Mutating a minibinder against a CHY-type domain-containing protein

The target was a CHY-type domain-containing protein from Saprolegniaceae.

Target sequence: MCKHILNVQVAFRAPCCKRWFDCTECHFEVSDHPILAAPEMAFACKQCKKCFRKILSNFTLDDTVCPHCDNNFAIPAVVPD

Starting binder sequence: GPNYIIIEIILLYEFKDEKAQRLVRRFIRAARRGDRAEARALFEELLREAGGNSKAIELLEEAIQ

Here is the predicted structure of the unmutated complex.
Amino acid sequence: MCKHILNVQVAFRAPCCKRWFDCTECHFEVSDHPILAAPEMAFACKQCKKCFRKILSNFTLDDTVCPHCDNNFAIPAVVPD
Amino acid sequence: GPNYIIIEIILLYEFKDEKAQRLVRRFIRAARRGDRAEARALFEELLREAGGNSKAIELLEEAIQ
């Protein structure tokens, strides 16, 4: 469970180490390398648990919802005090 | 503010330069925690780094709202 963003709605698979993370700070805490993005990346919806892939150059603001269940990824972040 | 995870990842993809990527990470952290003054300053620096990259500009504008 991510301690940096309490209400994470989507996870990503880091191409550099092939592991799943809830945020970039989670990756930073356990990695000996900076996070690297790839042209196409995998994501997992926290609501329906289904995975989807996205070509990053094709991203629009409409892509902030889960393609399977319409979960809204663009909600305000809740951060710890 | 929006969920910054996907936006940050795309910005890190759009900004290839290591200096620019450090600015992206600082900007996202400031925006996420509500530090409006720092977020605005970094936003202005990142706009200069973006040049004509309209995708990066659109995402920076979304993140600072």

All structures and binding outcomes here were predicted by computer, not measured.

The first variant, Y13V/R29E/R32F, was expected to be a far weaker binder than the starting design, the initial reference. Binder Y13 had rested against target A37, A38, P39 and L56, and both arginines had formed salt bridges with target E25. The variant could not be placed reliably, but a smaller residue 13 and an acid facing an acid were plausible costs.

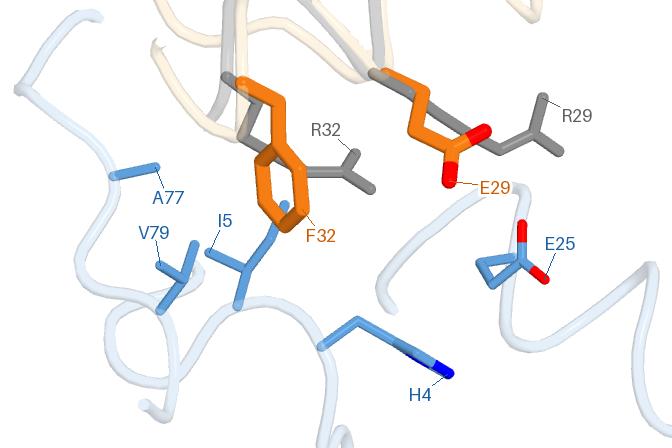
R32F and R29E near target I5, E25, A77 and V79, with old side chains gray, new ones orange and target residues blue. In every panel, a dashed line is a polar contact in that particular model; the text goes by what most predictions agree on, which may be fewer bonds.

N3F/I9R/Y13L was predicted to be strongly deleterious. Binder N3 had made a backbone hydrogen bond with target I75, and I9 had sat against target F12 and M41. No dependable structure emerged, though arginine probably suited that greasy patch poorly, since burying a charge is costly.

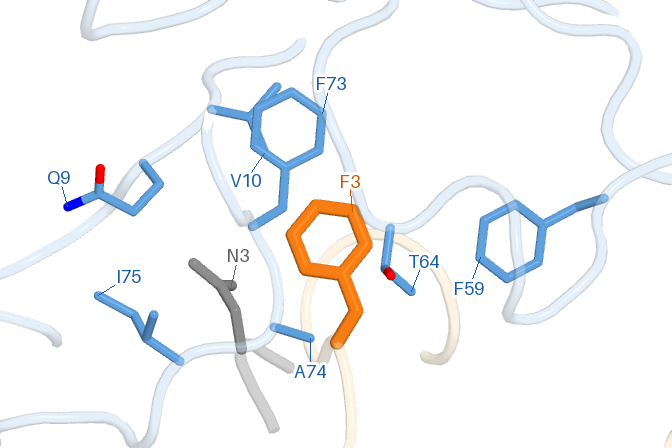
N3F near target F73, A74 and I75.

With E8V/Y13V/K55M/E58A, a weaker binder was expected. Binder E8 had hydrogen-bonded to target T24, and K55 to the backbone of target S57 and F59. The new binding mode was uncertain, but valine and methionine side chains could hardly replace those bonds.

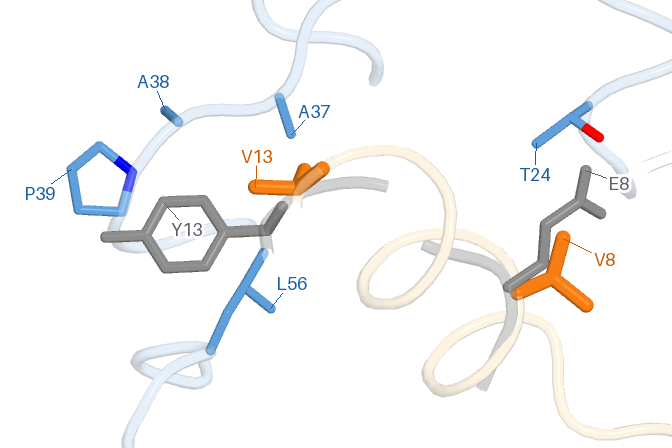
Y13V and E8V near target T24, A37, P39 and L56.

I5L/I6L/R25K was predicted to be deleterious. Binder L5 touched target V10 and F12 but gave up target I5, V8 and C23, while binder L6 lost target V10 and F73. Residue 25 had no steady contact either way. Leucine matches isoleucine in size but branches differently, so shape may have mattered.

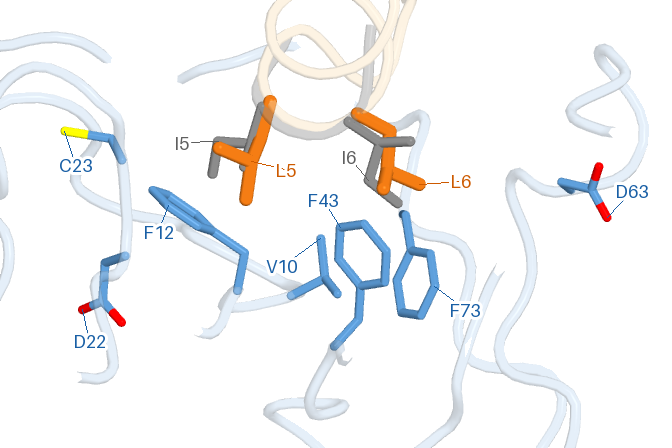
I5L and I6L near target V10, F12, F43 and F73.

The prediction for Y4S/L12F/E58N was neutral, and the starting design remained the reference. Where binder L12 had only grazed target I35, phenylalanine lay against target T24, F28 and I35. Losses may have offset this: binder residue 58 let go of target L61, and binder R29 lost its salt bridge.

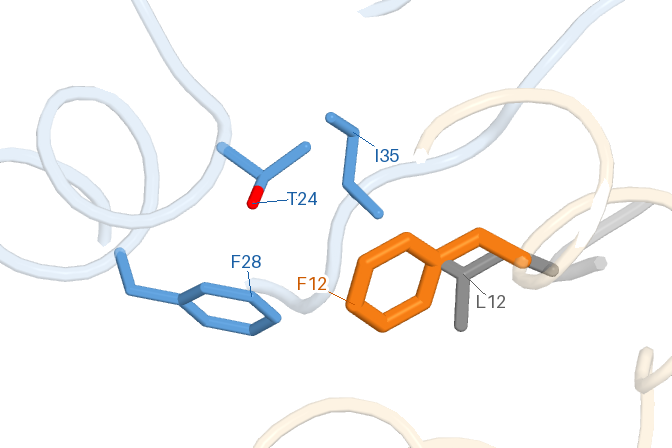
L12F near target T24, F28 and I35.

I7L/I9L/R25F/K55R was predicted to be beneficial and became the reference. Binder L9 kept target F12 and M41 and added F43. Binder F25 reached target T24 and E25, where arginine had made no steady contact. Binder R55 preserved the lysine's hydrogen bonds, and L7 made no lasting contact. Fuller hydrophobic packing was a likely reason, though no mutation was tested alone.

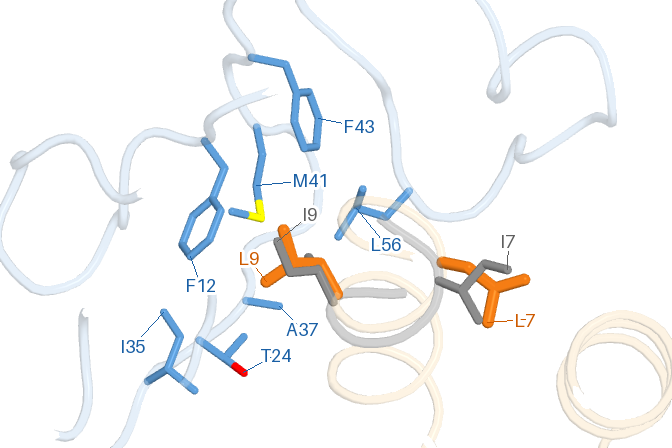
I9L and I7L near target F12, M41 and F43.

E8W/R32K was expected to give a much weaker binder than this new reference. Binder E8 had bonded to target T24, and R32 had lain along target I5, A77 and V79. The variant had no trustworthy placement; a bulky tryptophan may have fitted the glutamate's polar site badly.

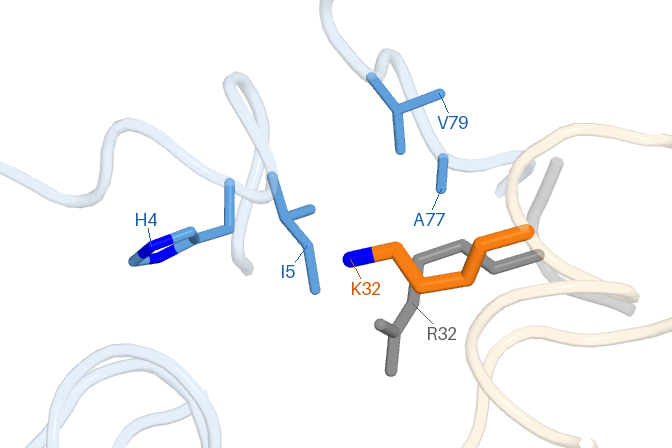
R32K near target I5, A77 and V79, with the variant laid onto the earlier design's pose.

N3Y/L12D/E14Q was predicted to be deleterious. Binder Y3 kept the backbone-to-backbone bond with target I75 but lacked the asparagine's additional bond there. Binder D12 brought a charge near target I35 and A37, and Q14 made no steady contact. Hydrogen bonds from binder G1 to target A77 and binder R55 to target S57 also disappeared, perhaps outweighing new packing by binder Y4.

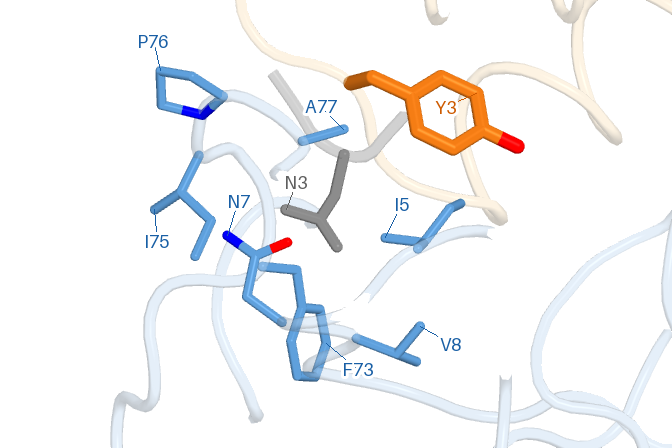
N3Y near target I5, I75 and A77.

A far weaker binder was expected from E8R/R29Q/L59M. Binder E8 and R29 had both hydrogen-bonded to target T24, R29 had paired with target E25, and L59 had touched target F59. Without a reliable structure, disruption of that polar cluster remained an inference.

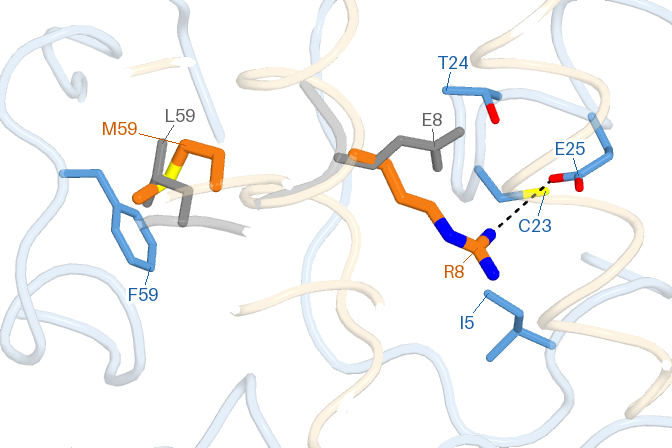
E8R and L59M near target T24, E25 and F59.

G1Y/Y13H/R29Y/R55D was predicted to be highly deleterious. Binder Y1 retained the backbone bond to target A77, but the smaller H13 lost target A37 and A38. Binder Y29 and D55 merely brushed the target, without the arginines' hydrogen bonds or salt bridge. Aspartate cannot donate hydrogen bonds to backbone carbonyls, which probably contributed.

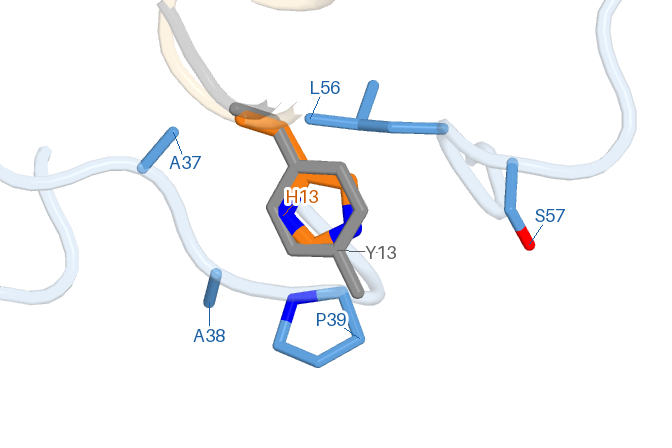
Y13H near target A37, A38, P39 and L56.

R22Q/E62M was expected to be a stronger binder, and both mutations were carried forward. Binder residue 62 moved from target L61 to F59, whose aromatic ring suits a flexible, nonpolar methionine, and binder F25 traded target E25 for I35. Residue 22 had no steady contact before or after, although its contribution could not be separated.

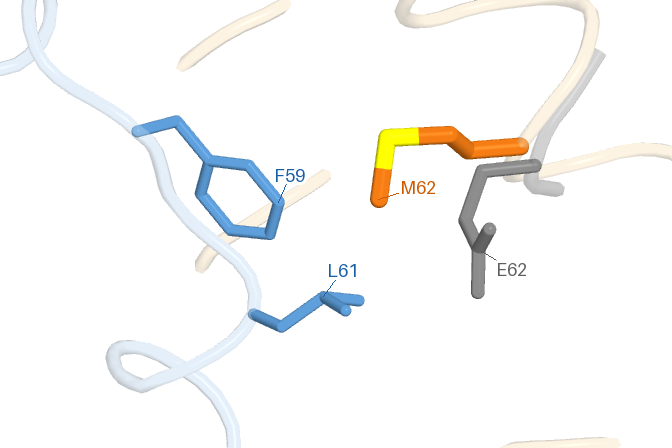
E62M near target F59 and L61.

For G1F/E8S, the prediction was strongly deleterious. Binder residue 1 lost its backbone bond to target A77, and the short S8 scarcely reached target T24. Binder N3 also lost a hydrogen bond to target I75, suggesting a looser hold by the binder's N-terminus.

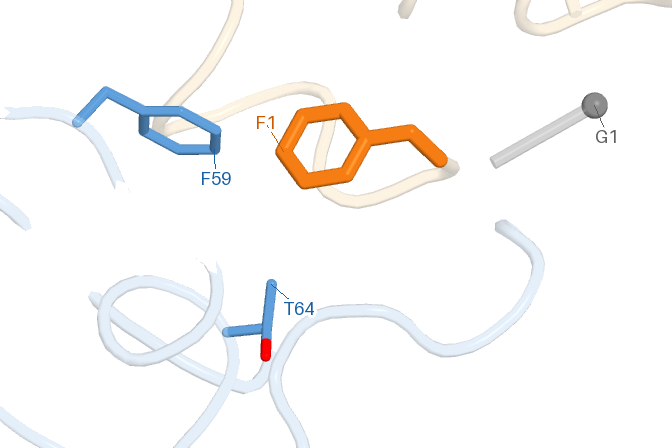
G1F with target F59 and T64, the old binder laid onto the new pose.

G1K/N3S/I5R/L59M was expected to be a much weaker binder. Binder R5 gained hydrogen bonds to the backbone of target V10 and D22. However, K1 and S3 lost the bonds to target A77 and I75, M59 left target F59, and binder I6 lost target V10 and F43. These losses apparently outweighed the gain.

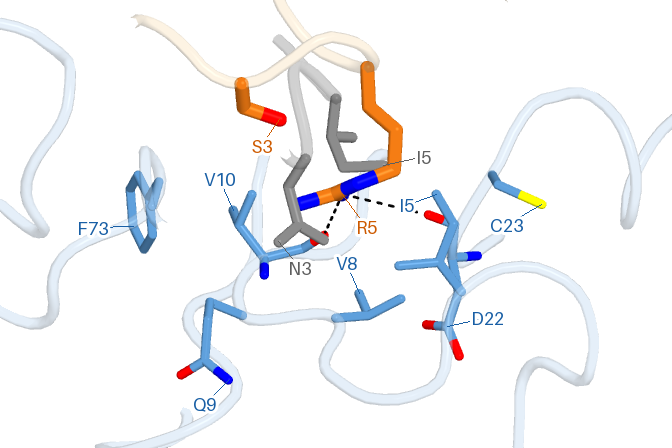
I5R and N3S near target V10, D22, C23 and F73.

E8S/I10E/F25H/R55H was predicted to be severely deleterious. The binder shifted, with E10 losing target F59, H55 making no steady contact, and the N-terminal bonds to target I75 and A77 breaking. Binder S8 did bond to target T24 this time, so that bond alone seemed insufficient.

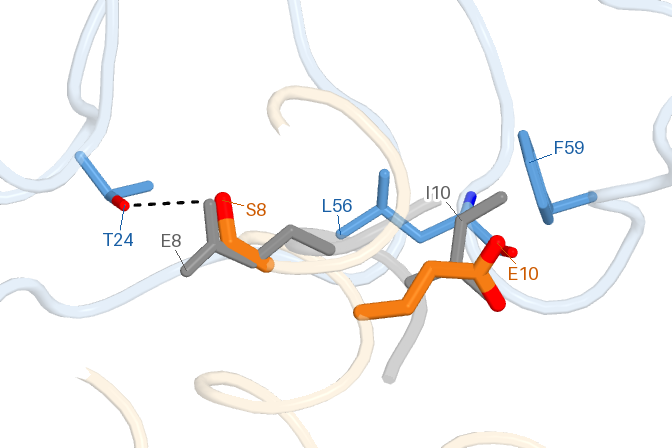
I10E and E8S near target T24, L56 and F59.

N3L/I6A/E8V was expected to yield a far weaker binder. Binder I6 had nestled among target V10, F43, F59 and F73. No convincing complex was modelled, but alanine probably underfilled that pocket, while the other mutations removed hydrogen-bonding side chains.

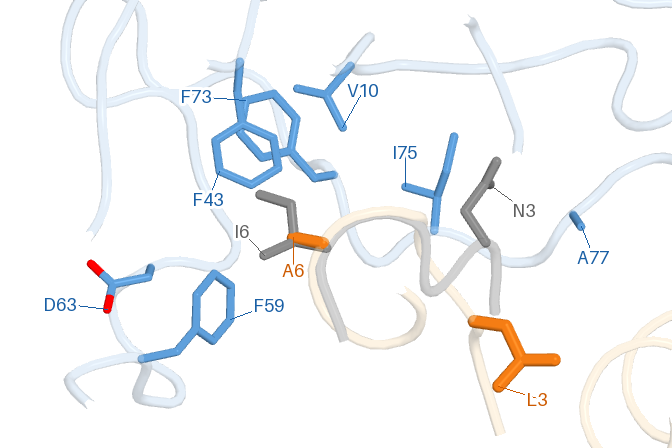
N3L and I6A near target V10, F43, F59, F73 and I75.

G1S/I5Q/I10A was predicted to be beneficial and became the reference. Binder Q5 hydrogen-bonded to the backbone of target V10 and D22, which isoleucine's side chain could not do. Binder A10 kept target F59 but lost L56, and S1 gave up the bond to target A77. The glutamine's bonds may have paid for these losses. Arginine had reached the same partners in a deleterious variant, so the neutral amide or the accompanying mutations presumably made the difference.

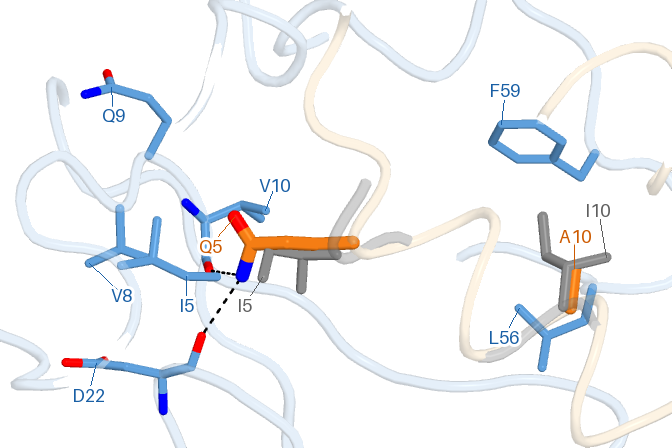
I5Q and I10A near target V10, D22, L56 and F59.

E18A/Q21R was predicted to be neutral and was not kept. Binder R21 hydrogen-bonded to the backbone of target I35, which glutamine had only skimmed, while residue 18 stayed out of the interface. The new bond may have done little more than replace one with water.

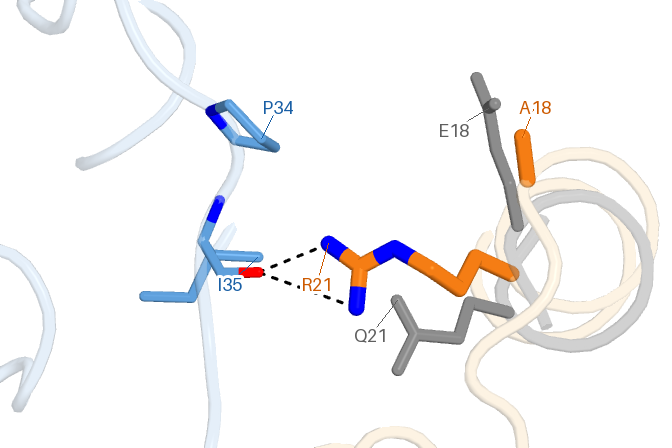
Q21R and E18A with target P34 and I35.

With K19R/E61R, binding was expected to stay about the same, and the reference stood. Both binder positions lacked steady target contacts before and after, which probably explained the indifference even to a charge reversal.

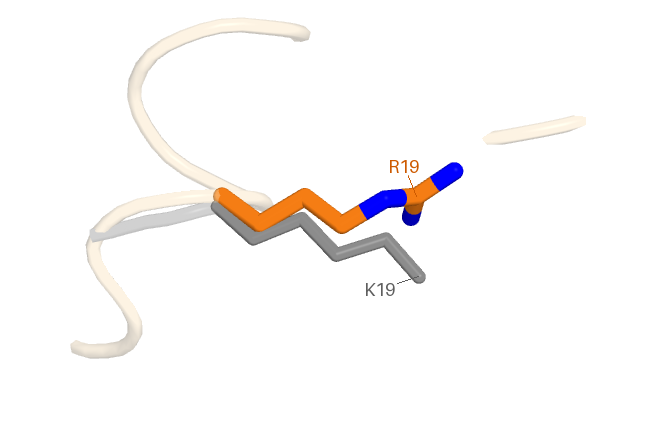
K19R, with no target residue close enough to be drawn.

The best design was therefore the G1S/I5Q/I10A variant, which also carried I7L/I9L/R25F/K55R and R22Q/E62M. It was expected to be a far stronger binder than the starting design, and its interface was modelled with confidence.

Final binder sequence: SPNYQILELALLYEFKDEKAQQLVFRFIRAARRGDRAEARALFEELLREAGGNSRAIELLEMAIQ

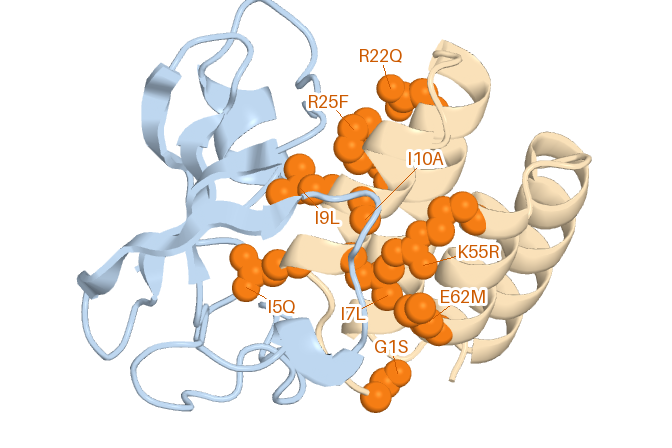
The final complex, with the target pale blue, the binder pale orange and side chains that differ from the start as orange spheres.

Overall, the predictions favored a hydrophobic center with polar anchors, although mutations always came in groups and individual roles were inferred. The center used aliphatic side chains: binder I6 among target F43, F52, F59 and F73, binder L9 against target F12, M41 and F43, and binder L7, A10, L59 and M62 around target F59. Aromatic rings suited binder position 13, against target A37 to P39 and L56, and position 25, against target T24 and I35.

The favored anchors were binder Q5 at the backbone of target V10 and D22, binder E8 and R29 at the target T24/E25 patch, and binder R55 at the backbone of target S57 and F59. Binder N3, finally backbone-bonded to target A74, joined binder R32 against target A77. The predictions argued against combinations that replaced binder N3, E8, Y13, R29 or R32, shrank or reshaped I6, put a charge at position 9 or 10, or removed the long basic side chain at position 55.